The target is a flavin reductase like domain-containing protein from a Gemmatimonadota bacterium.

Target sequence: MNDAAKQAVLGAFAHGVYALTVKRQGEEHGIAVTWVSQASLDPAMVVVAVDSTSPTIELIRDAHHFAVSVLHDGQRDLAEKLGRSGGGGSQALKGIRTKPAPISGAPLLADALGWVECRVVATLPSGSHTLVLGEVVEAGLGAGG

Starting minibinder sequence: SDEAQLQFLKTLIAIAKLWKEDFKKGKVETDKSPKEFKKVIKAMKKSAEEVYERFKKESDDEEVIEEQREELAEI

The predicted pose of the binder on its target:
Amino acid sequence: MNDAAKQAVLGAFAHGVYALTVKRQGEEHGIAVTWVSQASLDPAMVVVAVDSTSPTIELIRDAHHFAVSVLHDGQRDLAEKLGRSGGGGSQALKGIRTKPAPISGAPLLADALGWVECRVVATLPSGSHTLVLGEVVEAGLGAGG
Amino acid sequence: SDEAQLQFLKTLIAIAKLWKEDFKKGKVETDKSPKEFKKVIKAMKKSAEEVYERFKKESDDEEVIEEQREELAEI
Repeated sequence: MNDAAKQAVLGAFAHGVYALTVKRQGEEHGIAVTWVSQASLDPAMVVVAVDSTSPTIELIRDAHHFAVSVLHDGQRDLAEKLGRSGGGGSQALKGIRTKPAPISGAPLLADALGWVECRVVATLPSGSHTLVLGEVVEAGLGAGG
Repeated sequence: SDEAQLQFLKTLIAIAKLWKEDFKKGKVETDKSPKEFKKVIKAMKKSAEEVYERFKKESDDEEVIEEQREELAEI
């Protein structure tokens, strides 16, 4: 396989930029994610790829809920801040304006375009990442939307 | 666009097939029973069917339409 062509083609994929957040018993994590897709229209479901080394995966499983905030172009620096360590965690959310999600309290990025709150349906290892399948249970527009 | 809709359809099909197959292999971690998880797969398949019908209405590419129908049937 031509590794240079593979990297160039995969790097050309258009992706949105998102923040995945979760809260359990006072512990909050936030990470940037780009690998988000709808998985079902009704019930609405999403799948999110999370680096398998991220401690956020364990918190997602334990919380049974997570949130995804959709970021706009003006928030690229924020997404880079969230993704710089690759692992996320509570430190990544310092200085970011958030509001609690209705069911789980997961931090919603207040200035995002919008957000979904999800109940975890399943997780699945997939190479370097773990896929998290969630059913959308709440949704809203952010101040940026 | 037809290209964006086709890629969305392919993605929905691929996701449903992956989760179905890896559930059979015991790789999926879930608190759902096998019966309940089959309903999850069925919902994914139904969503792909809905997007397929929209793609079929708007596309003139009979070869691609048939290819996607066959892929969908494998879910």

Nothing here is measured: all structures and effects on binding are computed predictions.

## Variant 1: A43I

Binder Ala43, in helix 2, rests against target Pro43. The predicted effect of A43I is to weaken binding greatly. No reliable complex emerges, suggesting that isoleucine is too bulky beside this target loop. The starting design remains the parent, which is replaced only when a variant improves on it.

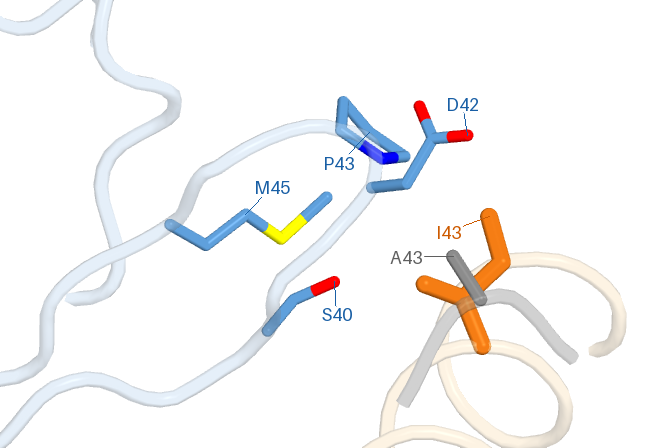
A43I beside target Ser40, Asp42, Pro43 and Met45, with the old side chain gray, the new one orange and target residues blue. Dashes in these pictures mark polar contacts in a single prediction; some don't hold up in repeat predictions, and the text doesn't count them.

## Variant 2: L12V

Binder Leu12, in helix 1, contacts target Ala39. The L12V change seems to hurt predicted binding and is dropped. Valine only grazes target Gln38 and Ala39, so it may lack the necessary reach in this parent.

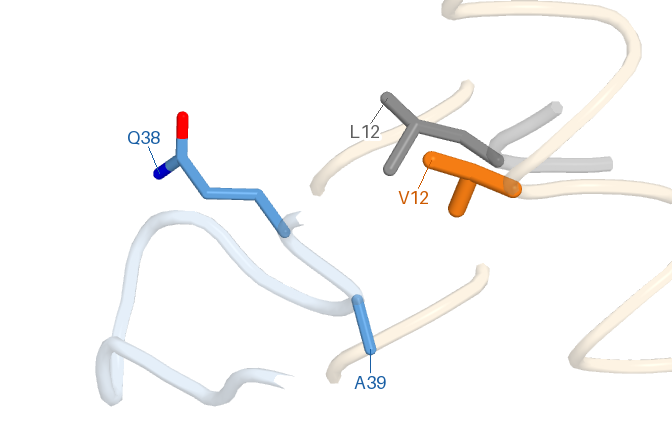
L12V beside target Gln38 and Ala39.

## Variant 3: T30F

Thr30, in the binder's loop, hydrogen-bonds to the backbone of target Val121 and lies against Ala122. Put simply, T30F is predicted to make the binder stick far less tightly. Its placement becomes uncertain, plausibly because phenylalanine replaces a hydrogen-bonding side chain with a large ring.

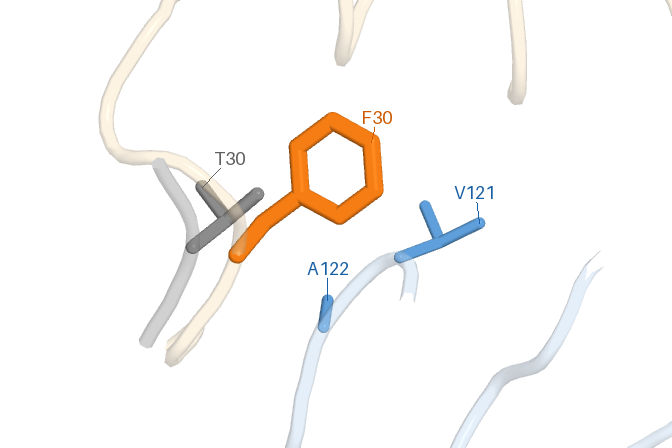
T30F, laid onto the parent's pose, beside target Val121 and Ala122.

## Variant 4: V28T

Binder loop residue Val28 only brushes target Ala122, Thr123 and Leu124. In the modelled complex, V28T is a strongly affinity-reducing mutation. No dependable binding mode is found. Threonine resembles valine in shape, so added polarity may be responsible, although such light contacts hardly explain so large a loss.

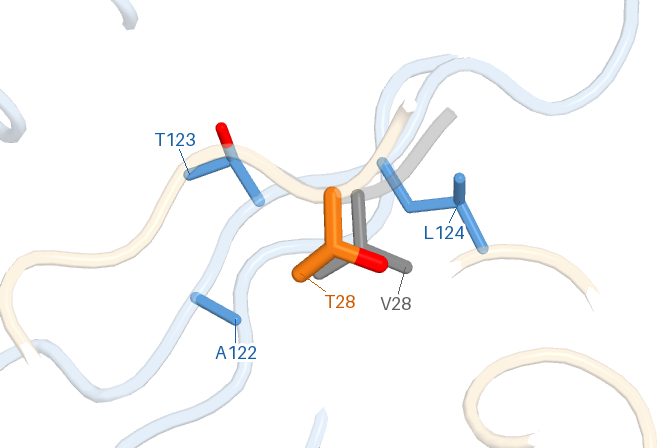
V28T beside target Ala122, Thr123 and Leu124.

## Variant 5: T30V/A43S

Binder Thr30 engages target Val121 and Ala122, while binder Ala43 meets target Pro43. What T30V/A43S does to predicted binding is weaken it. The new valine loses the hydrogen bond, whereas the serine still meets the proline. Binder Asp31 gains a hydrogen bond to target His64 and packing with His64 and Val120, but binder Lys32 and Met44 lose their packing with target Val121 and Ala39, respectively. The missing threonine hydroxyl may matter, though neither mutation is isolated.

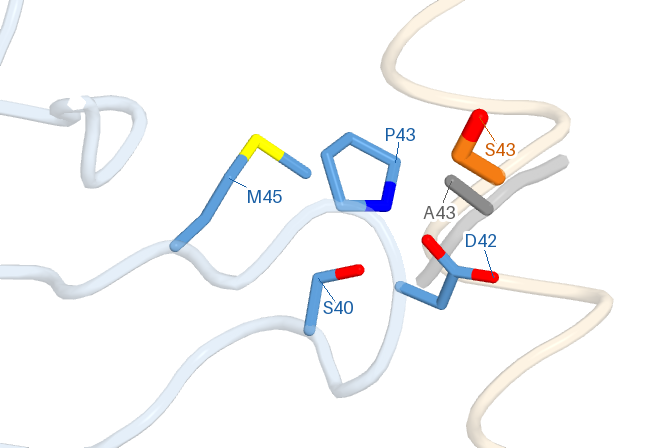
A43S beside target Ser40, Asp42, Pro43 and Met45.

## Variant 6: A43D

A43D puts a charge where binder Ala43 touches target Pro43. The change seems to hurt predicted binding badly. The binder cannot be placed reliably, perhaps because the carboxylate is crowded or repelled by nearby target Asp42.

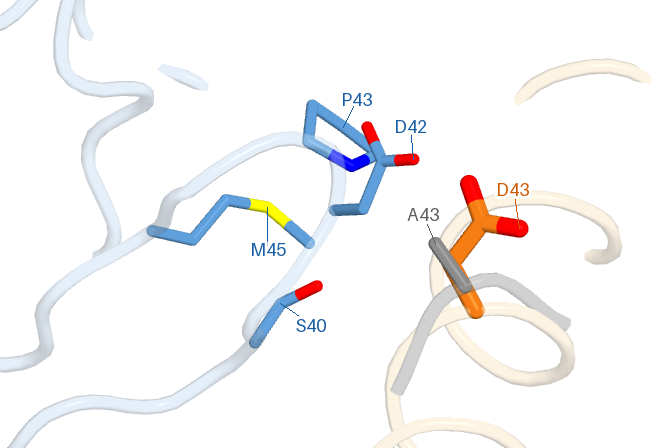
A43D beside target Ser40, Asp42, Pro43 and Met45.

## Variant 7: K32L

Binder loop residue Lys32 leans on target Val121. Put simply, K32L is expected to make the binder stick more tightly, and this variant becomes the parent. Leucine only skims that valine, and binder Glu29 loses packing with target Arg61 while keeping their salt bridge. These contacts do not explain the gain.

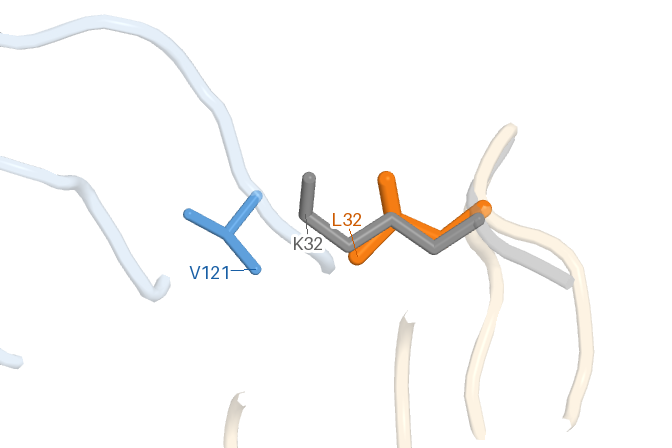
K32L beside target Val121.

## Variant 8: E29Q

Binder Glu29 forms a salt bridge with target Arg61 and a backbone-to-backbone hydrogen bond with target Thr123. In the computed complex, E29Q is roughly affinity-neutral and is not retained. Glutamine keeps the backbone bond and hydrogen-bonds to the arginine, suggesting that the charge is dispensable.

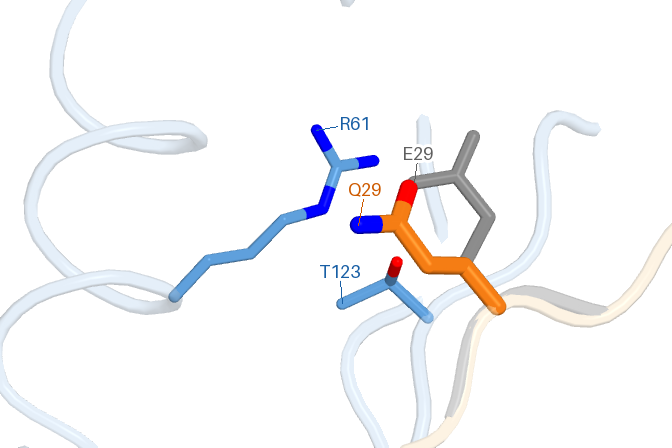
E29Q beside target Arg61 and Thr123.

## Variant 9: E29Y/S47L

Binder Glu29 pairs with target Arg61 and Thr123. Binder Ser47, in helix 2, nestles against target Ser40 and Leu41, hydrogen-bonding to the former and to the latter's backbone. The predicted effect of E29Y/S47L is to weaken binding severely. No credible complex results. Leucine cannot reproduce serine's side-chain hydrogen bonds and tyrosine cannot form the salt bridge, so either or both could be responsible.

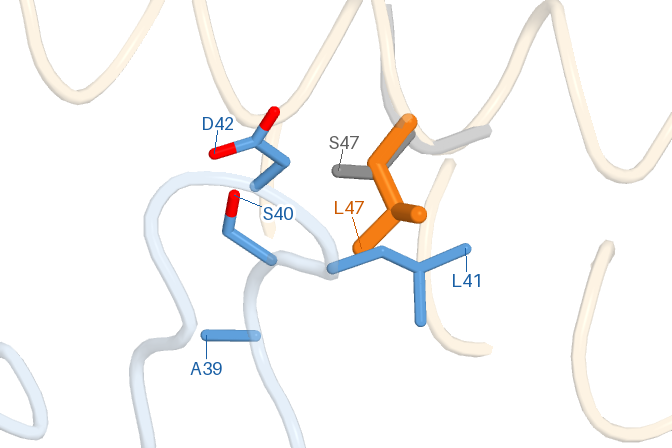
S47L, laid onto the parent's pose, beside target Ala39, Ser40, Leu41 and Asp42.

## Variant 10: D22I

Binder Asp22, in helix 1, contacts target Leu124. The D22I change seems to hurt modelled binding greatly. Although isoleucine looks a natural partner for leucine, the binder's position becomes uncertain. This contact offers no clear explanation.

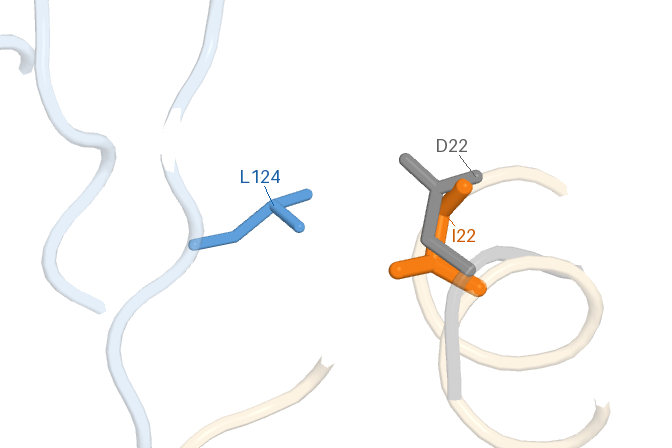
D22I beside target Leu124.

## Variant 11: F8T/I15Q

In binder helix 1, Phe8 lies against target Gln38 and Leu41, and Ile15 against target Ala39 and Val47. Put simply, F8T/I15Q is predicted to make the binder stick much less tightly. Threonine makes no lasting target contact and glutamine only grazes Val47, although binder Ser47 gains a hydrogen bond to the backbone of target Asp42. Lost hydrophobic packing is the likely cause, with each mutation's share unknown.

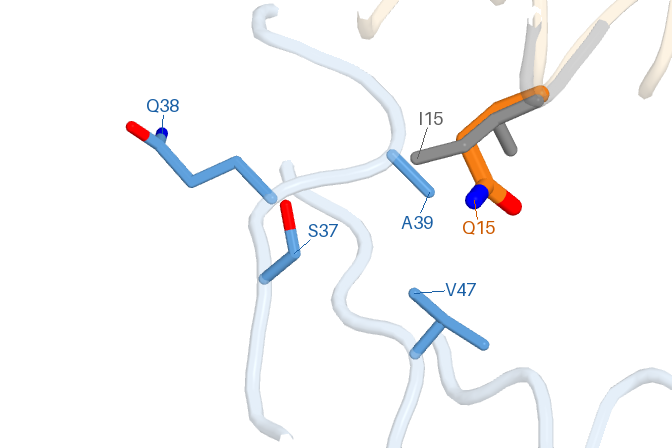
I15Q beside target Ser37, Gln38, Ala39 and Val47.

## Variant 12: V40L

Binder Val40, in helix 2, sits against target Met45 and Val121. In the modelled complex, V40L sharply reduces affinity. Leucine keeps both partners, and binder Met44 gains packing with target Met45. The contacts leave the loss unexplained, though the longer side chain may fit less comfortably.

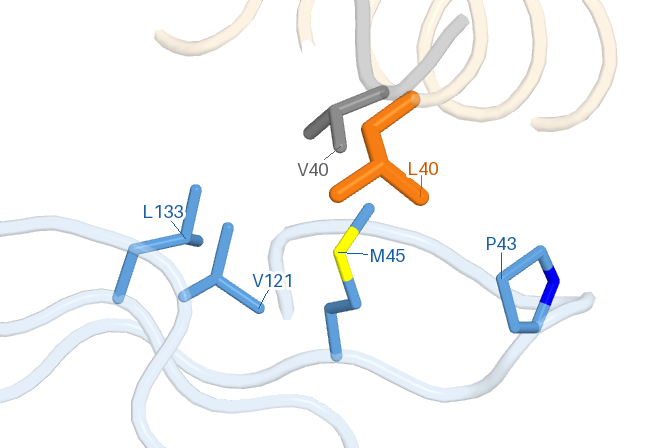
V40L beside target Pro43, Met45, Val121 and Leu133.

## Variant 13: M44I

Binder Met44 reaches from helix 2 to target Ala39 and Leu133. What M44I does to predicted binding is weaken it. Isoleucine loses Leu133 and only brushes target Ala39, Ser40 and Met45, probably because it lacks methionine's length and flexibility.

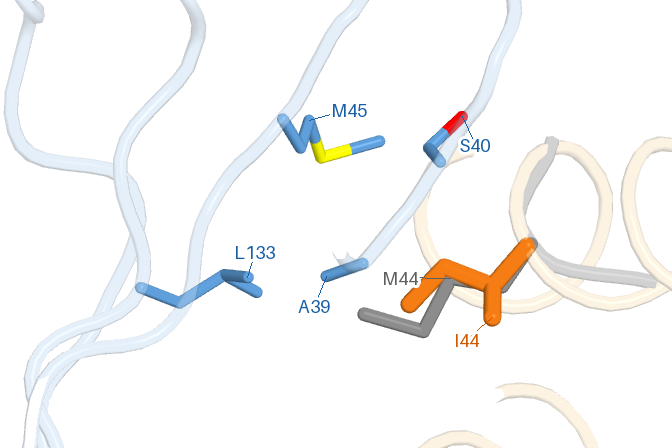
M44I beside target Ala39, Ser40, Met45 and Leu133.

## Variant 14: W19F/K24E

In helix 1, binder Trp19 covers target Ala122, Thr123, Leu124, Leu131 and Leu133, while binder Lys24 has no persistent target contact. The W19F/K24E change seems to help predicted binding, and both mutations join K32L in the parent. Phenylalanine retains the leucine contacts, binder Val28 now settles against target Leu124, and the glutamate makes no lasting contact. The smaller ring may suit this hydrophobic patch better, but the charge reversal could also contribute.

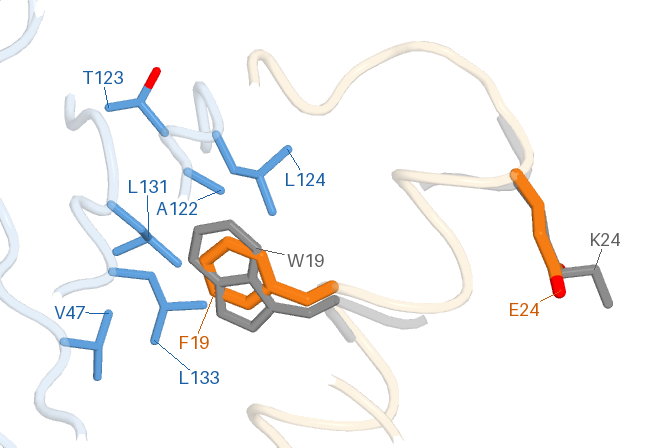
W19F/K24E with target Val47, Ala122, Thr123, Leu124, Leu131 and Leu133.

## Variant 15: L12V

Binder Leu12 still contacts target Ala39 in the current parent. Put simply, L12V is now predicted to make the binder stick more tightly, and it is carried forward. Valine keeps that contact. Binder Thr11 gains packing with target Trp35 and binder Phe19 with target Ala122, while binder Ile15 loses target Ala39. Since the same mutation was unfavorable in variant 2, the intervening mutations may let helix 1 sit differently.

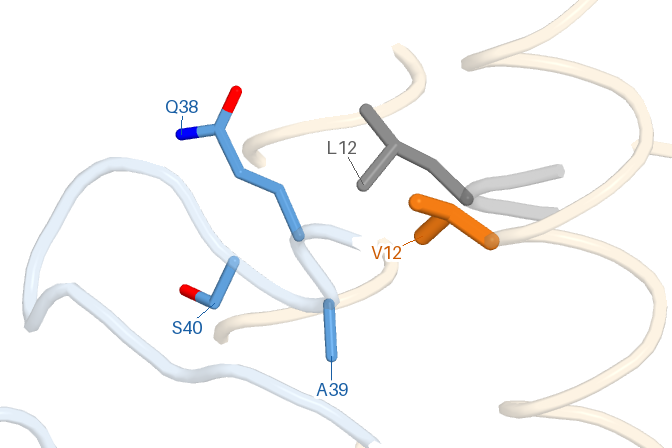
L12V beside target Gln38, Ala39 and Ser40.

## Variant 16: K27R

Binder loop residue Lys27 makes only glancing contact with target Thr123, Leu124 and Pro125. In the computed complex, K27R is about affinity-neutral, and the parent stands. Arginine touches the same residues just as lightly, consistent with a conservative exchange at the interface's edge.

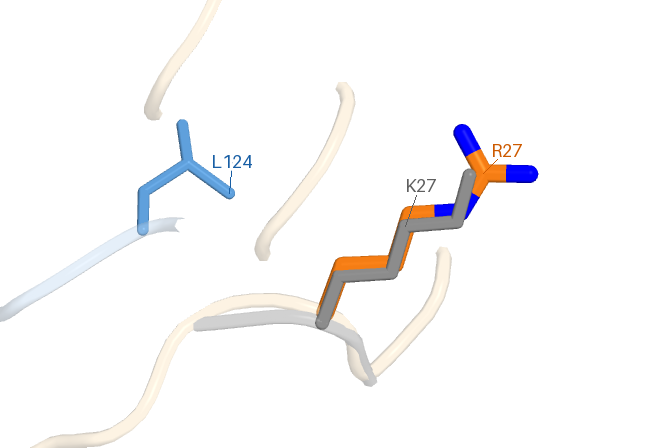
K27R beside target Leu124.

## Final design and target preferences

The best design is variant 15, which carries L12V/W19F/K24E/K32L. It is predicted to bind far better than the start, with a confidently modelled interface.

Final sequence: SDEAQLQFLKTVIAIAKLFKEDFEKGKVETDLSPKEFKKVIKAMKKSAEEVYERFKKESDDEEVIEEQREELAEI

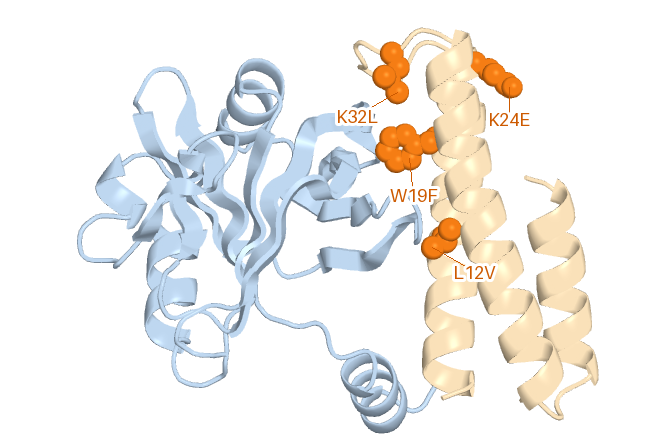
The final complex, with the target pale blue, the binder pale orange and side chains that differ from the start as orange spheres.

The predictions favor a largely hydrophobic binder face over the target's strands. Helix 1 supplies aromatic Phe19 for target Leu124, Leu131 and Leu133, Phe8 for target Gln38 and Leu41, and aliphatic Val12, Ile15 and Leu18 for target Ala39, Val47 and Leu124, respectively. The preferred size at position 12 depends on the surrounding sequence. Helix 2 does best with compact Val40, small Ala43 and flexible Met44, and the loop with nonpolar Val28 and Leu32.

They also favor keeping the binder's polar anchors: small hydroxyl side chains at 30, for the target's Val121 backbone, and at 47, for target Ser40 and Leu41, plus glutamate or glutamine at 29 for target Arg61. On the binder, they argue against bulk at 30 or 43, aspartate at 43, leucine at 40, threonine at 28, isoleucine at 22 or 44, and polar replacements at 8 and 15 together.